Design review of a minibinder against a Streptomyces S1 motif domain-containing protein

The target is an S1 motif domain-containing protein from Streptomyces, or possibly one domain of it.

Target sequence: MTTEQSWEGAKRTYPLGSVAQGRVKDRFPYGVFLELDDAPGVNGFLDLVSYNPDGTLNDPEIPPVPLPQVGDRVEGVVADHVDRDRQIRIRVGPPFWES

Starting binder sequence: KIEKVKERILKVSGDEEQVELLYFAIFLYKEEGDRERAYVAMGYILKENAEKIRKLPKEERLELVEDSFNLFKPTPRAEKLKEKWLKFFS

The predicted pose of the binder on its target:
């Protein structure tokens, strides 16, 4: 199975708007990479602007919610397929513009 | 203008990871063309450093907000977010 076949398969497994579950495998200041339960070898990505579990991302009065730690389980909504990087992008909580 | 904001963020935070967040905001704006997400990332940097920024004189706090939110072409939602931060640091 080729890398491109695996990527196309991952996009079918995780259509836009679907729910995805995974575990954090790498953590950076700007986001975390996820190992998604049903797409081994394809990166999930959750960045800080998509991590809004309590809906307060844009509320200056509320301290930031830290990104998940390596090993944490994460559940979110598939927000984008980024072909260039073969990435499934995840959103946790409401979009920032709805809060 | 980016270098000025970078120097001020680094000085306030004492943390090179905050500079990485600034470059992420720039990436969202330049490479992904997503002005609104870029501004949310700028707000996140202010949010992470809010206690340290409050220790600055009022004029300096407000200038930092203005300079941070003037790096990119504005949108109505970005202006609303900027106003929240100006109010918060008033």
């Amino acid at each position: 199975m080729t890398t491109e076949q695996s990527w196309e398969g991952a996009k079918r497994t995780y259509p836009l708007g679907s729910v995805a579950q995974g575990r954090v495998k790498d953590r950076f200041p700007y986001g975390v990479f996820l190992e998604l339960d049903d797409a081994p070898g394809v990166n999930g990505f959750l960045d800080l602007v998509s991590y809004n579990p309590d809906g307060t991302l844009n509320d200056p009065e509320i301290p930031p919610v830290p990104l998940p730690q390596v090993g944490d389980r994460v559940e979110g909504v598939v927000a984008d397929h980024v072909d260039r990087d073969r990435q499934i992008r995840i959103r946790v909580g409401p979009p920032f513009w709805e809060s | 203008k980016i270098e000025k904001v970078k120097e001020r963020i680094l000085k306030v935070s004492g943390d090179e990871e905050q500079v990485e967040l600034l470059y992420f905001a720039i990436f969202l704006y330049k490479e992904e063309g997503d002005r609104e997400r870029a501004y949310v990332a700028m707000g996140y940097i202010l949010k992470e450093n809010a206690e340290k920024i409050r220790k600055l004189p009022k004029e300096e706090r407000l200038e930092l907000v203005e300079d941070s939110f003037n790096l990119f072409k504005p949108t109505p939602r970005a202006e609303k977010l900027k106003e929240k931060w100006l109010k918060f640091f008033s």

Every structure and effect on binding described here is a computed prediction, not a measurement.

The first mutant puts Lys47Tyr and Trp85Phe into the starting binder, the initial template. Lys47, on binder helix 3, hydrogen-bonds to the target's loop backbone at Thr56, Leu57, Asp59 and Ile62, while Trp85, on helix 5, rests against target Pro60. If tested, the mutant is expected to fall far behind the template. Phe85 keeps its contact, and Tyr47 lies against the loop without the hydrogen bonds, probably a costly loss.

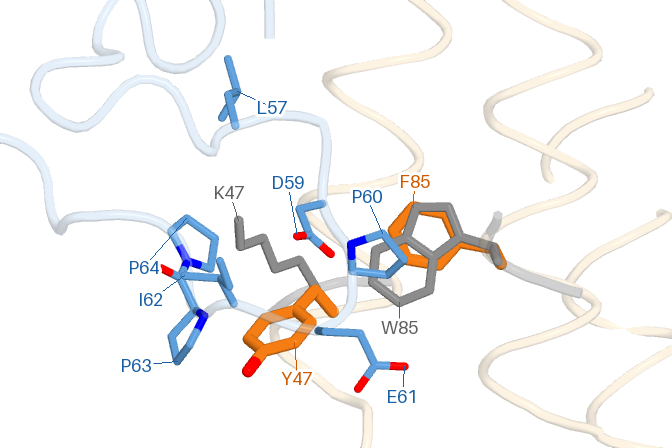
Lys47Tyr and Trp85Phe beside target Leu57 and Asp59 to Pro64, with old side chains gray, new ones orange and target residues blue. The close-ups each come from a single predicted structure, whose polar contacts are dashed; the discussion ignores those that don't recur across predictions.

Lys47Ile changes the same lysine, and Arg77Leu replaces a helix 5 residue touching target Trp97. Together they appear to disfavor predicted binding strongly. Ile47 meets only target Pro60 and Pro64, and Leu77 just grazes target Phe96 and Trp97. A likely problem is that a hydrocarbon side chain cannot donate hydrogen bonds to backbone carbonyls.

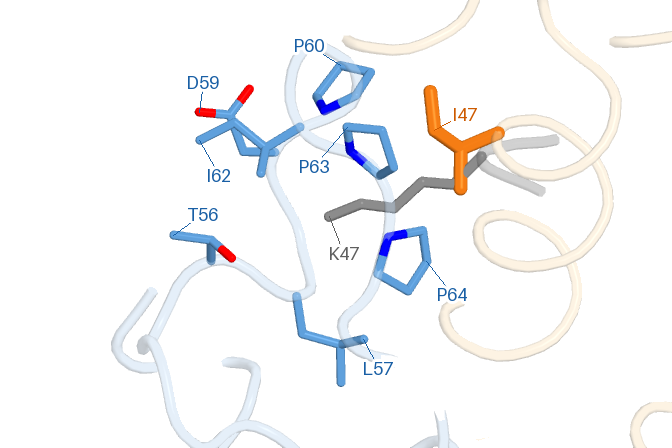
Lys47Ile beside target Thr56, Leu57, Pro60 and Pro64.

Lys47Phe comes with Lys84Val, at a helix 5 position touching target Pro60. With both present, the modelled hold loosens greatly. Val84 still meets that proline, while Phe47 makes only nonpolar contact with the loop, again suggesting that bulk cannot replace the lysine's hydrogen bonds.

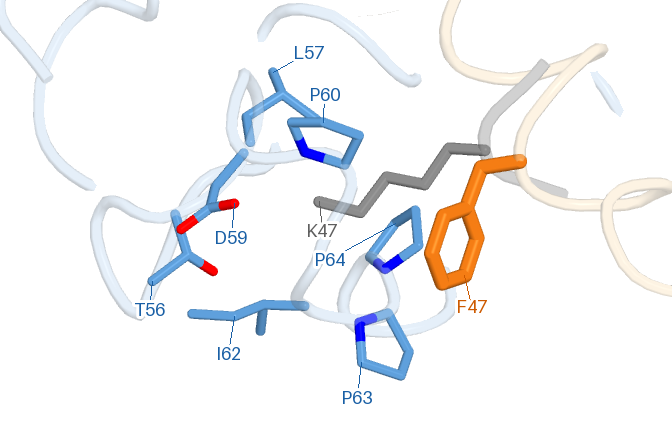
Lys47Phe beside target Pro60, Ile62, Pro63 and Pro64.

Phe24Gln is paired with Lys47Tyr. Phe24, on binder helix 2, lies against target Tyr30, Asp47 and Leu48. The pair badly hurts computed binding. Gln24 has no lasting contact, Tyr47 touches only target Pro63 and Pro64, and the binder shifts on the target, plausibly because both anchors are weakened.

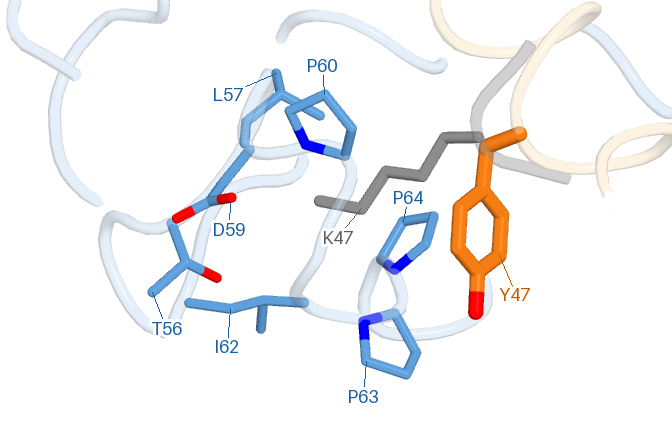
Lys47Tyr beside target Thr56, Asp59, Pro63 and Pro64.

Leu21Ile and Arg37Lys alter helices 2 and 3. Leu21 touches target Pro29, Tyr30 and Leu48. Arg37 forms a salt bridge with target Asp47 and touches target Val49 and Phe96, but sits near the target's positive Arg89. The mutant is predicted to come out ahead and becomes the template. Ile21 gives up only target Tyr30, and Lys37 keeps its contacts while clearing Arg89. Less repulsion or a better fit of helix 2 could explain the gain, but neither substitution is isolated.

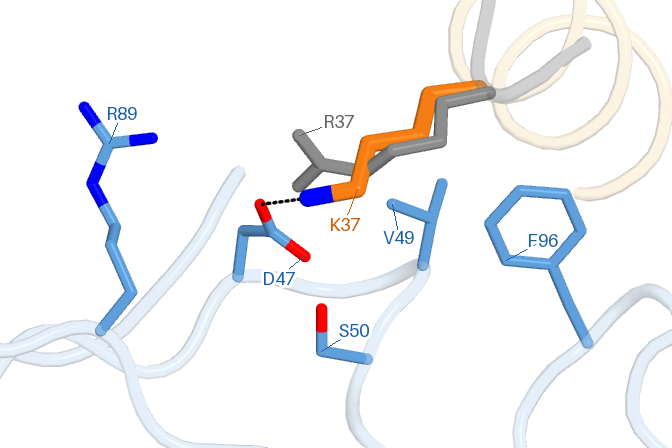
Arg37Lys among target Asp47, Val49, Arg89 and Phe96.

Glu17Gln changes a helix 2 residue touching target Pro29, and Arg77Val removes the arginine beside target Trp97. The pair appears neutral for predicted binding, so the template stays. Gln17 keeps its contact and Val77 has no stable partner, suggesting that neither original side chain is essential.

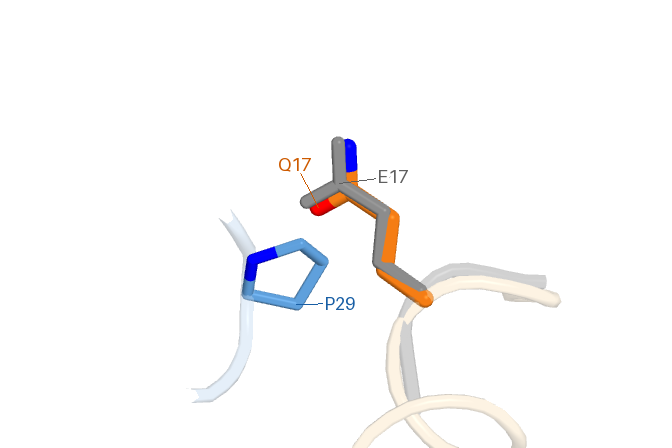
Glu17Gln beside target Pro29.

Glu36Phe and Lys37Tyr replace helix 3 neighbors that both touch target Phe96, the lysine also pairing with target Asp47. With these in place, the binder's hold is expected to loosen. Both rings reach Phe96, but the salt bridge goes, as does binder Arg77's contact with target Trp97. Aromatic bulk may suit this partly charged patch poorly.

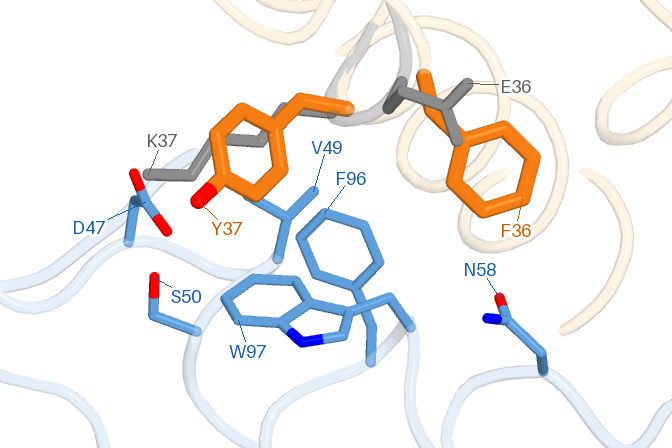
Lys37Tyr and Glu36Phe near target Asp47, Val49, Phe96 and Trp97.

Glu17Asp shortens the acid beside target Pro29, and Phe88Ile replaces a helix 5 ring lying against target Pro60 and Glu61. They neither help nor hurt computed binding and are not kept. Those contacts all persist, so position 88 may need only a nonpolar surface.

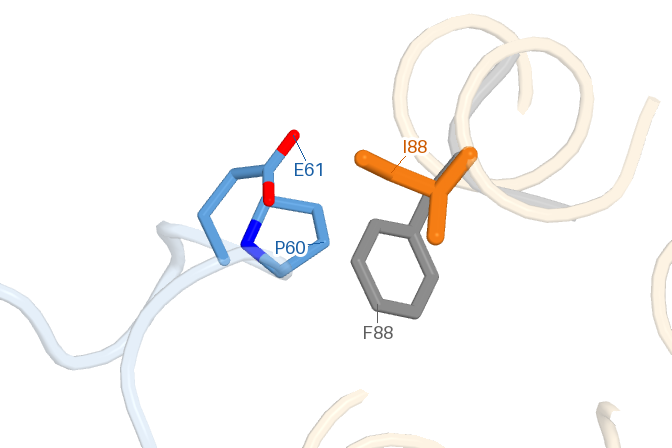
Phe88Ile beside target Pro60 and Glu61.

Phe88His changes the same ring, together with Phe27Glu on helix 2, where the phenylalanine only brushes target Arg84. This mutant is predicted to trail the template by a wide margin. His88 keeps its contacts and adds a hydrogen bond to target Glu61, while Glu27 finds no partner. Binder Glu17 and Glu20 leave target Pro29, and Ile21 leaves target Leu48. This resettling of helix 2 may matter, as may polarity at position 88.

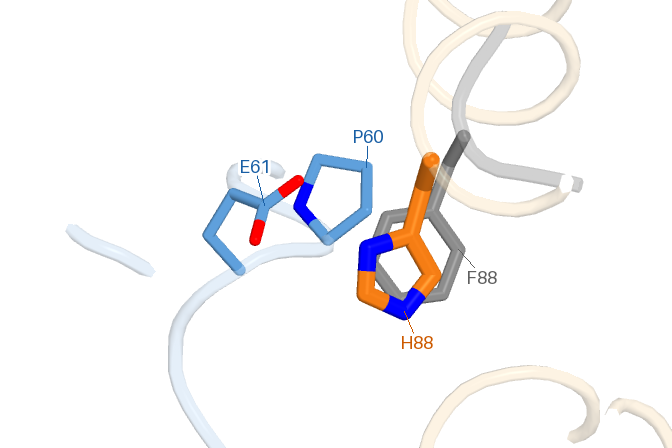
Phe88His beside target Pro60 and Glu61.

Glu32Gln neutralizes a helix 2 acid that pairs with target Arg84 and Arg89, and Glu48Ile changes a helix 3 residue touching target Pro64. Taken together, they appear to disfavor modelled binding. Ile48 retains its contact, but Gln32 disengages and helix 2 resettles in the same way. The lost salt bridges are the likeliest cause.

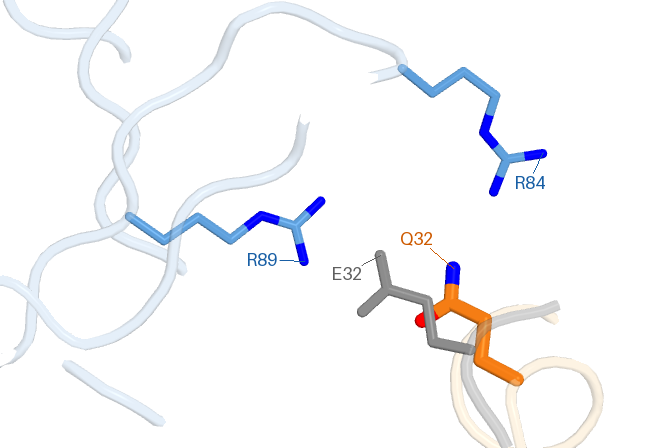
Glu32Gln with target Arg84 and Arg89.

Glu32Gln is next combined with Phe27Gln, so both replaced residues are neighbors of target Arg84. With the pair present, the predicted hold loosens. Neither glutamine stays in touch with the target, and helix 2 again rearranges its contacts. The shared substitution suggests that an amide cannot stand in for the charge at position 32.

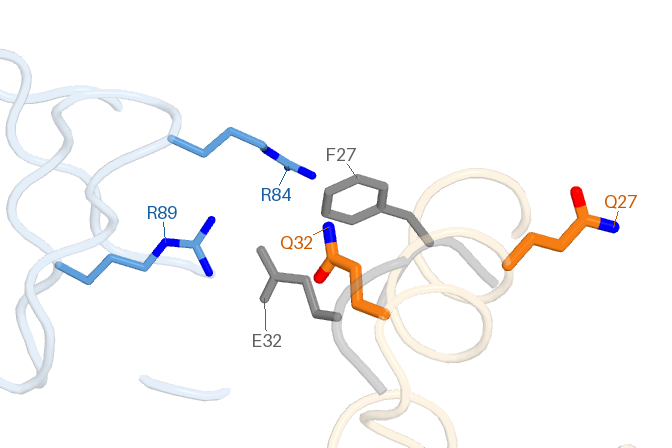
Glu32Gln and Phe27Gln with target Arg84 and Arg89.

Phe24Tyr adds a hydroxyl to the ring touching target Tyr30 and Asp47, and Arg77Met replaces the arginine against target Trp97. The pair helps computed binding and is carried into the template. Tyr24 keeps its contacts, reaches target Phe45 and hydrogen-bonds to Asp47, while Met77 settles against target Phe96. Binder Lys84 also gains a hydrogen bond to the backbone of target Asn58. A donor suits the acid and methionine suits the aromatic surface, so either substitution could contribute.

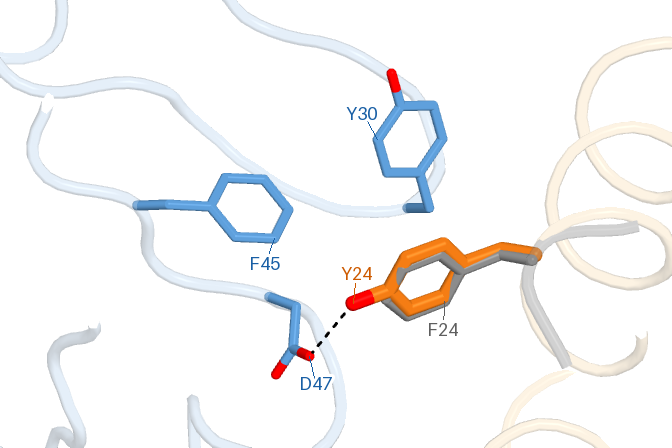
Phe24Tyr among target Tyr30, Phe45 and Asp47.

Glu17Asp returns with Glu48Arg, at positions touching target Pro29 and Pro64 respectively. The mutant is expected to come out level, and the template stays. Both contacts survive, even with the charge reversed at 48, probably because resting against a proline asks little of a side chain's tip.

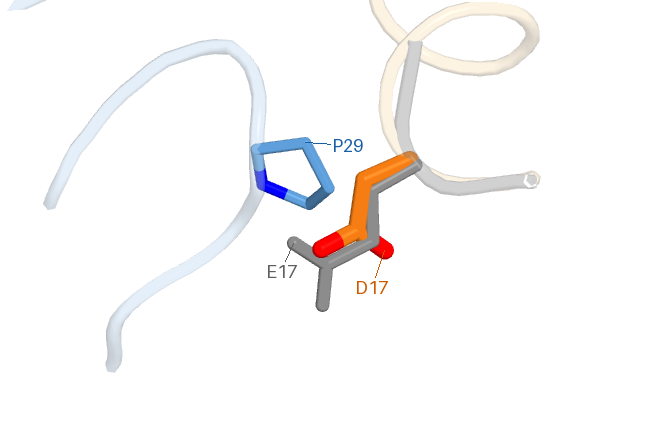
Glu17Asp beside target Pro29.

Lys37Arg is paired with Trp85Tyr. In this template Lys37 touches target Val49 and Phe96 and lies near target Arg89 without its earlier salt bridge, while Trp85 meets target Pro60. The pair appears neutral in the prediction and is not kept. Arg37 pairs with target Asp47 and hydrogen-bonds to target Ser50, and Tyr85 keeps the proline contact. The contacts do not explain why the added bonds bring no gain.

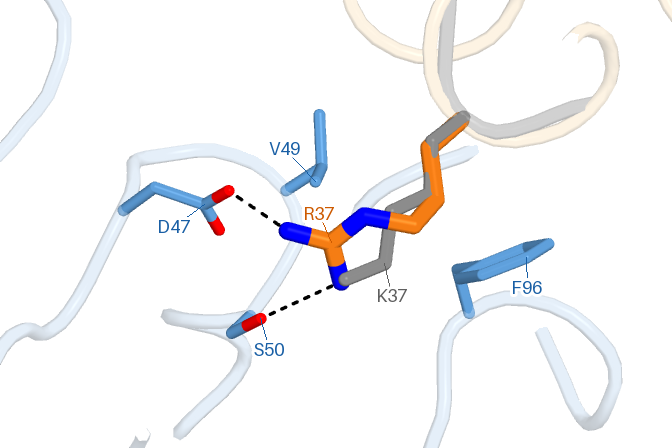
Lys37Arg among target Asp47, Val49, Ser50 and Phe96.

Glu20Phe changes a helix 2 residue touching target Pro29, and Tyr24Ile removes the ring against target Tyr30, Phe45 and Asp47. With both present, the modelled hold loosens. Neither new residue engages the target consistently, and binder Glu32 loses its salt bridge to target Arg89. Isoleucine probably lacks the reach for this site, and it has no hydroxyl.

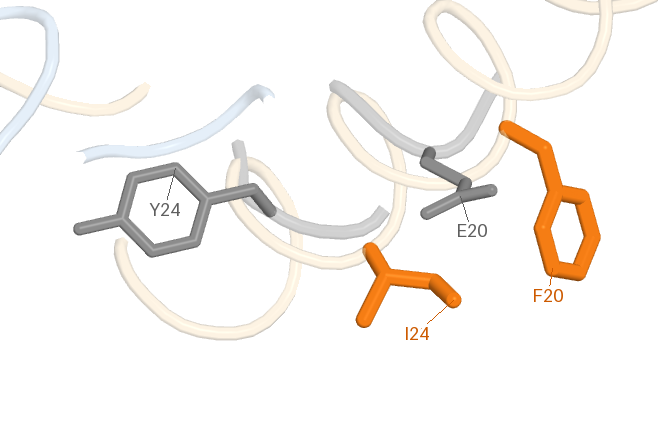
Tyr24Ile and Glu20Phe, with the old binder laid onto the new pose.

Ile21Asn replaces a residue touching target Pro29 and Leu48, and Lys47Leu replaces the lysine bonded to the target's loop backbone. They hurt computed binding. Asn21 keeps only Pro29, Leu47 touches the loop without hydrogen bonds, and binder Tyr24 loses its bond to target Asp47. Losses at both sites probably contribute.

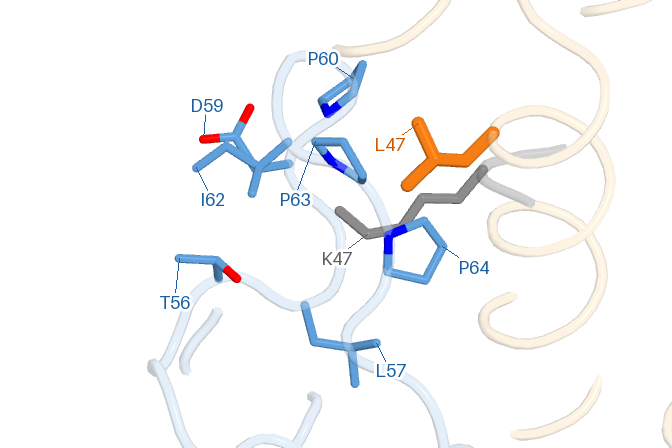
Lys47Leu beside target Thr56, Asp59, Pro60 and Ile62.

Lys47Tyr changes that lysine alongside Phe88Arg, where the ring lies against target Pro60 and Glu61. The mutant is predicted to fall far behind the template. Arg88 trades nonpolar contact for a salt bridge with Glu61, and Tyr47 again makes no bonds to the loop backbone. The new charge pair apparently cannot make up for these losses.

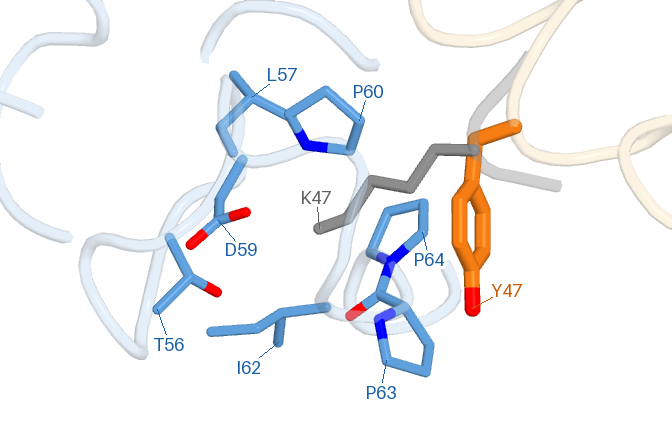
Lys47Tyr beside target Thr56, Asp59, Pro60 and Ile62.

The best design carries Leu21Ile, Phe24Tyr, Arg37Lys and Arg77Met. It is predicted to bind far better than the starting binder, and its interface is modelled with confidence.

Final binder sequence: KIEKVKERILKVSGDEEQVEILYYAIFLYKEEGDREKAYVAMGYILKENAEKIRKLPKEERLELVEDSFNLFKPTPMAEKLKEKWLKFFS

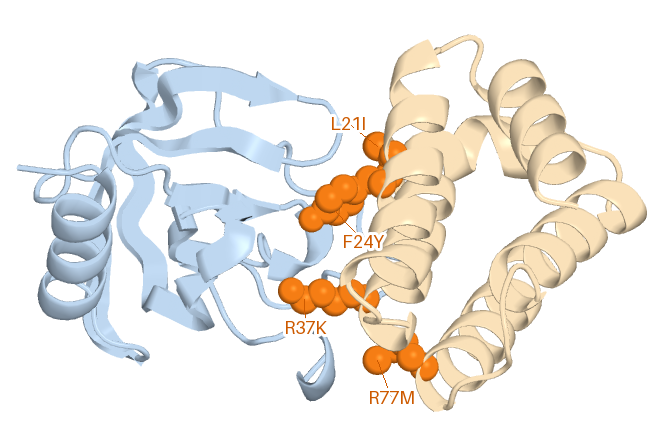
The final complex, with the target pale blue, the binder pale orange and the side chains that differ from the start as orange spheres.

The predictions favor, most consistently, a lysine at binder position 47 donating hydrogen bonds to the backbone of target Thr56, Asp59 and Ile62. Every mutant with an aromatic or aliphatic residue there fares worse, although each carries a second substitution. They also favor an acid at 32 facing target Arg84 and Arg89, and an aromatic ring at 24, with tyrosine able to bond to target Asp47. Around these, the preferred design has isoleucine at 21 against target Pro29 and Leu48, methionine at 77 against target Phe96, and a long basic residue at 37, where lysine and arginine both seem acceptable. Binder Val40 and Tyr44 supply nonpolar contacts but are never varied.

Position 88 appears to suit a nonpolar side chain against target Pro60, while 17 and 85 tolerate conservative changes and 48 a charge reversal. The predictions argue against neutralizing 32 or removing the ring at 24 and, less certainly, against paired aromatics at 36 and 37 or polar residues at 27 and 88. An added hydrogen bond or salt bridge does not by itself ensure better predicted binding, particularly when an existing anchor is lost.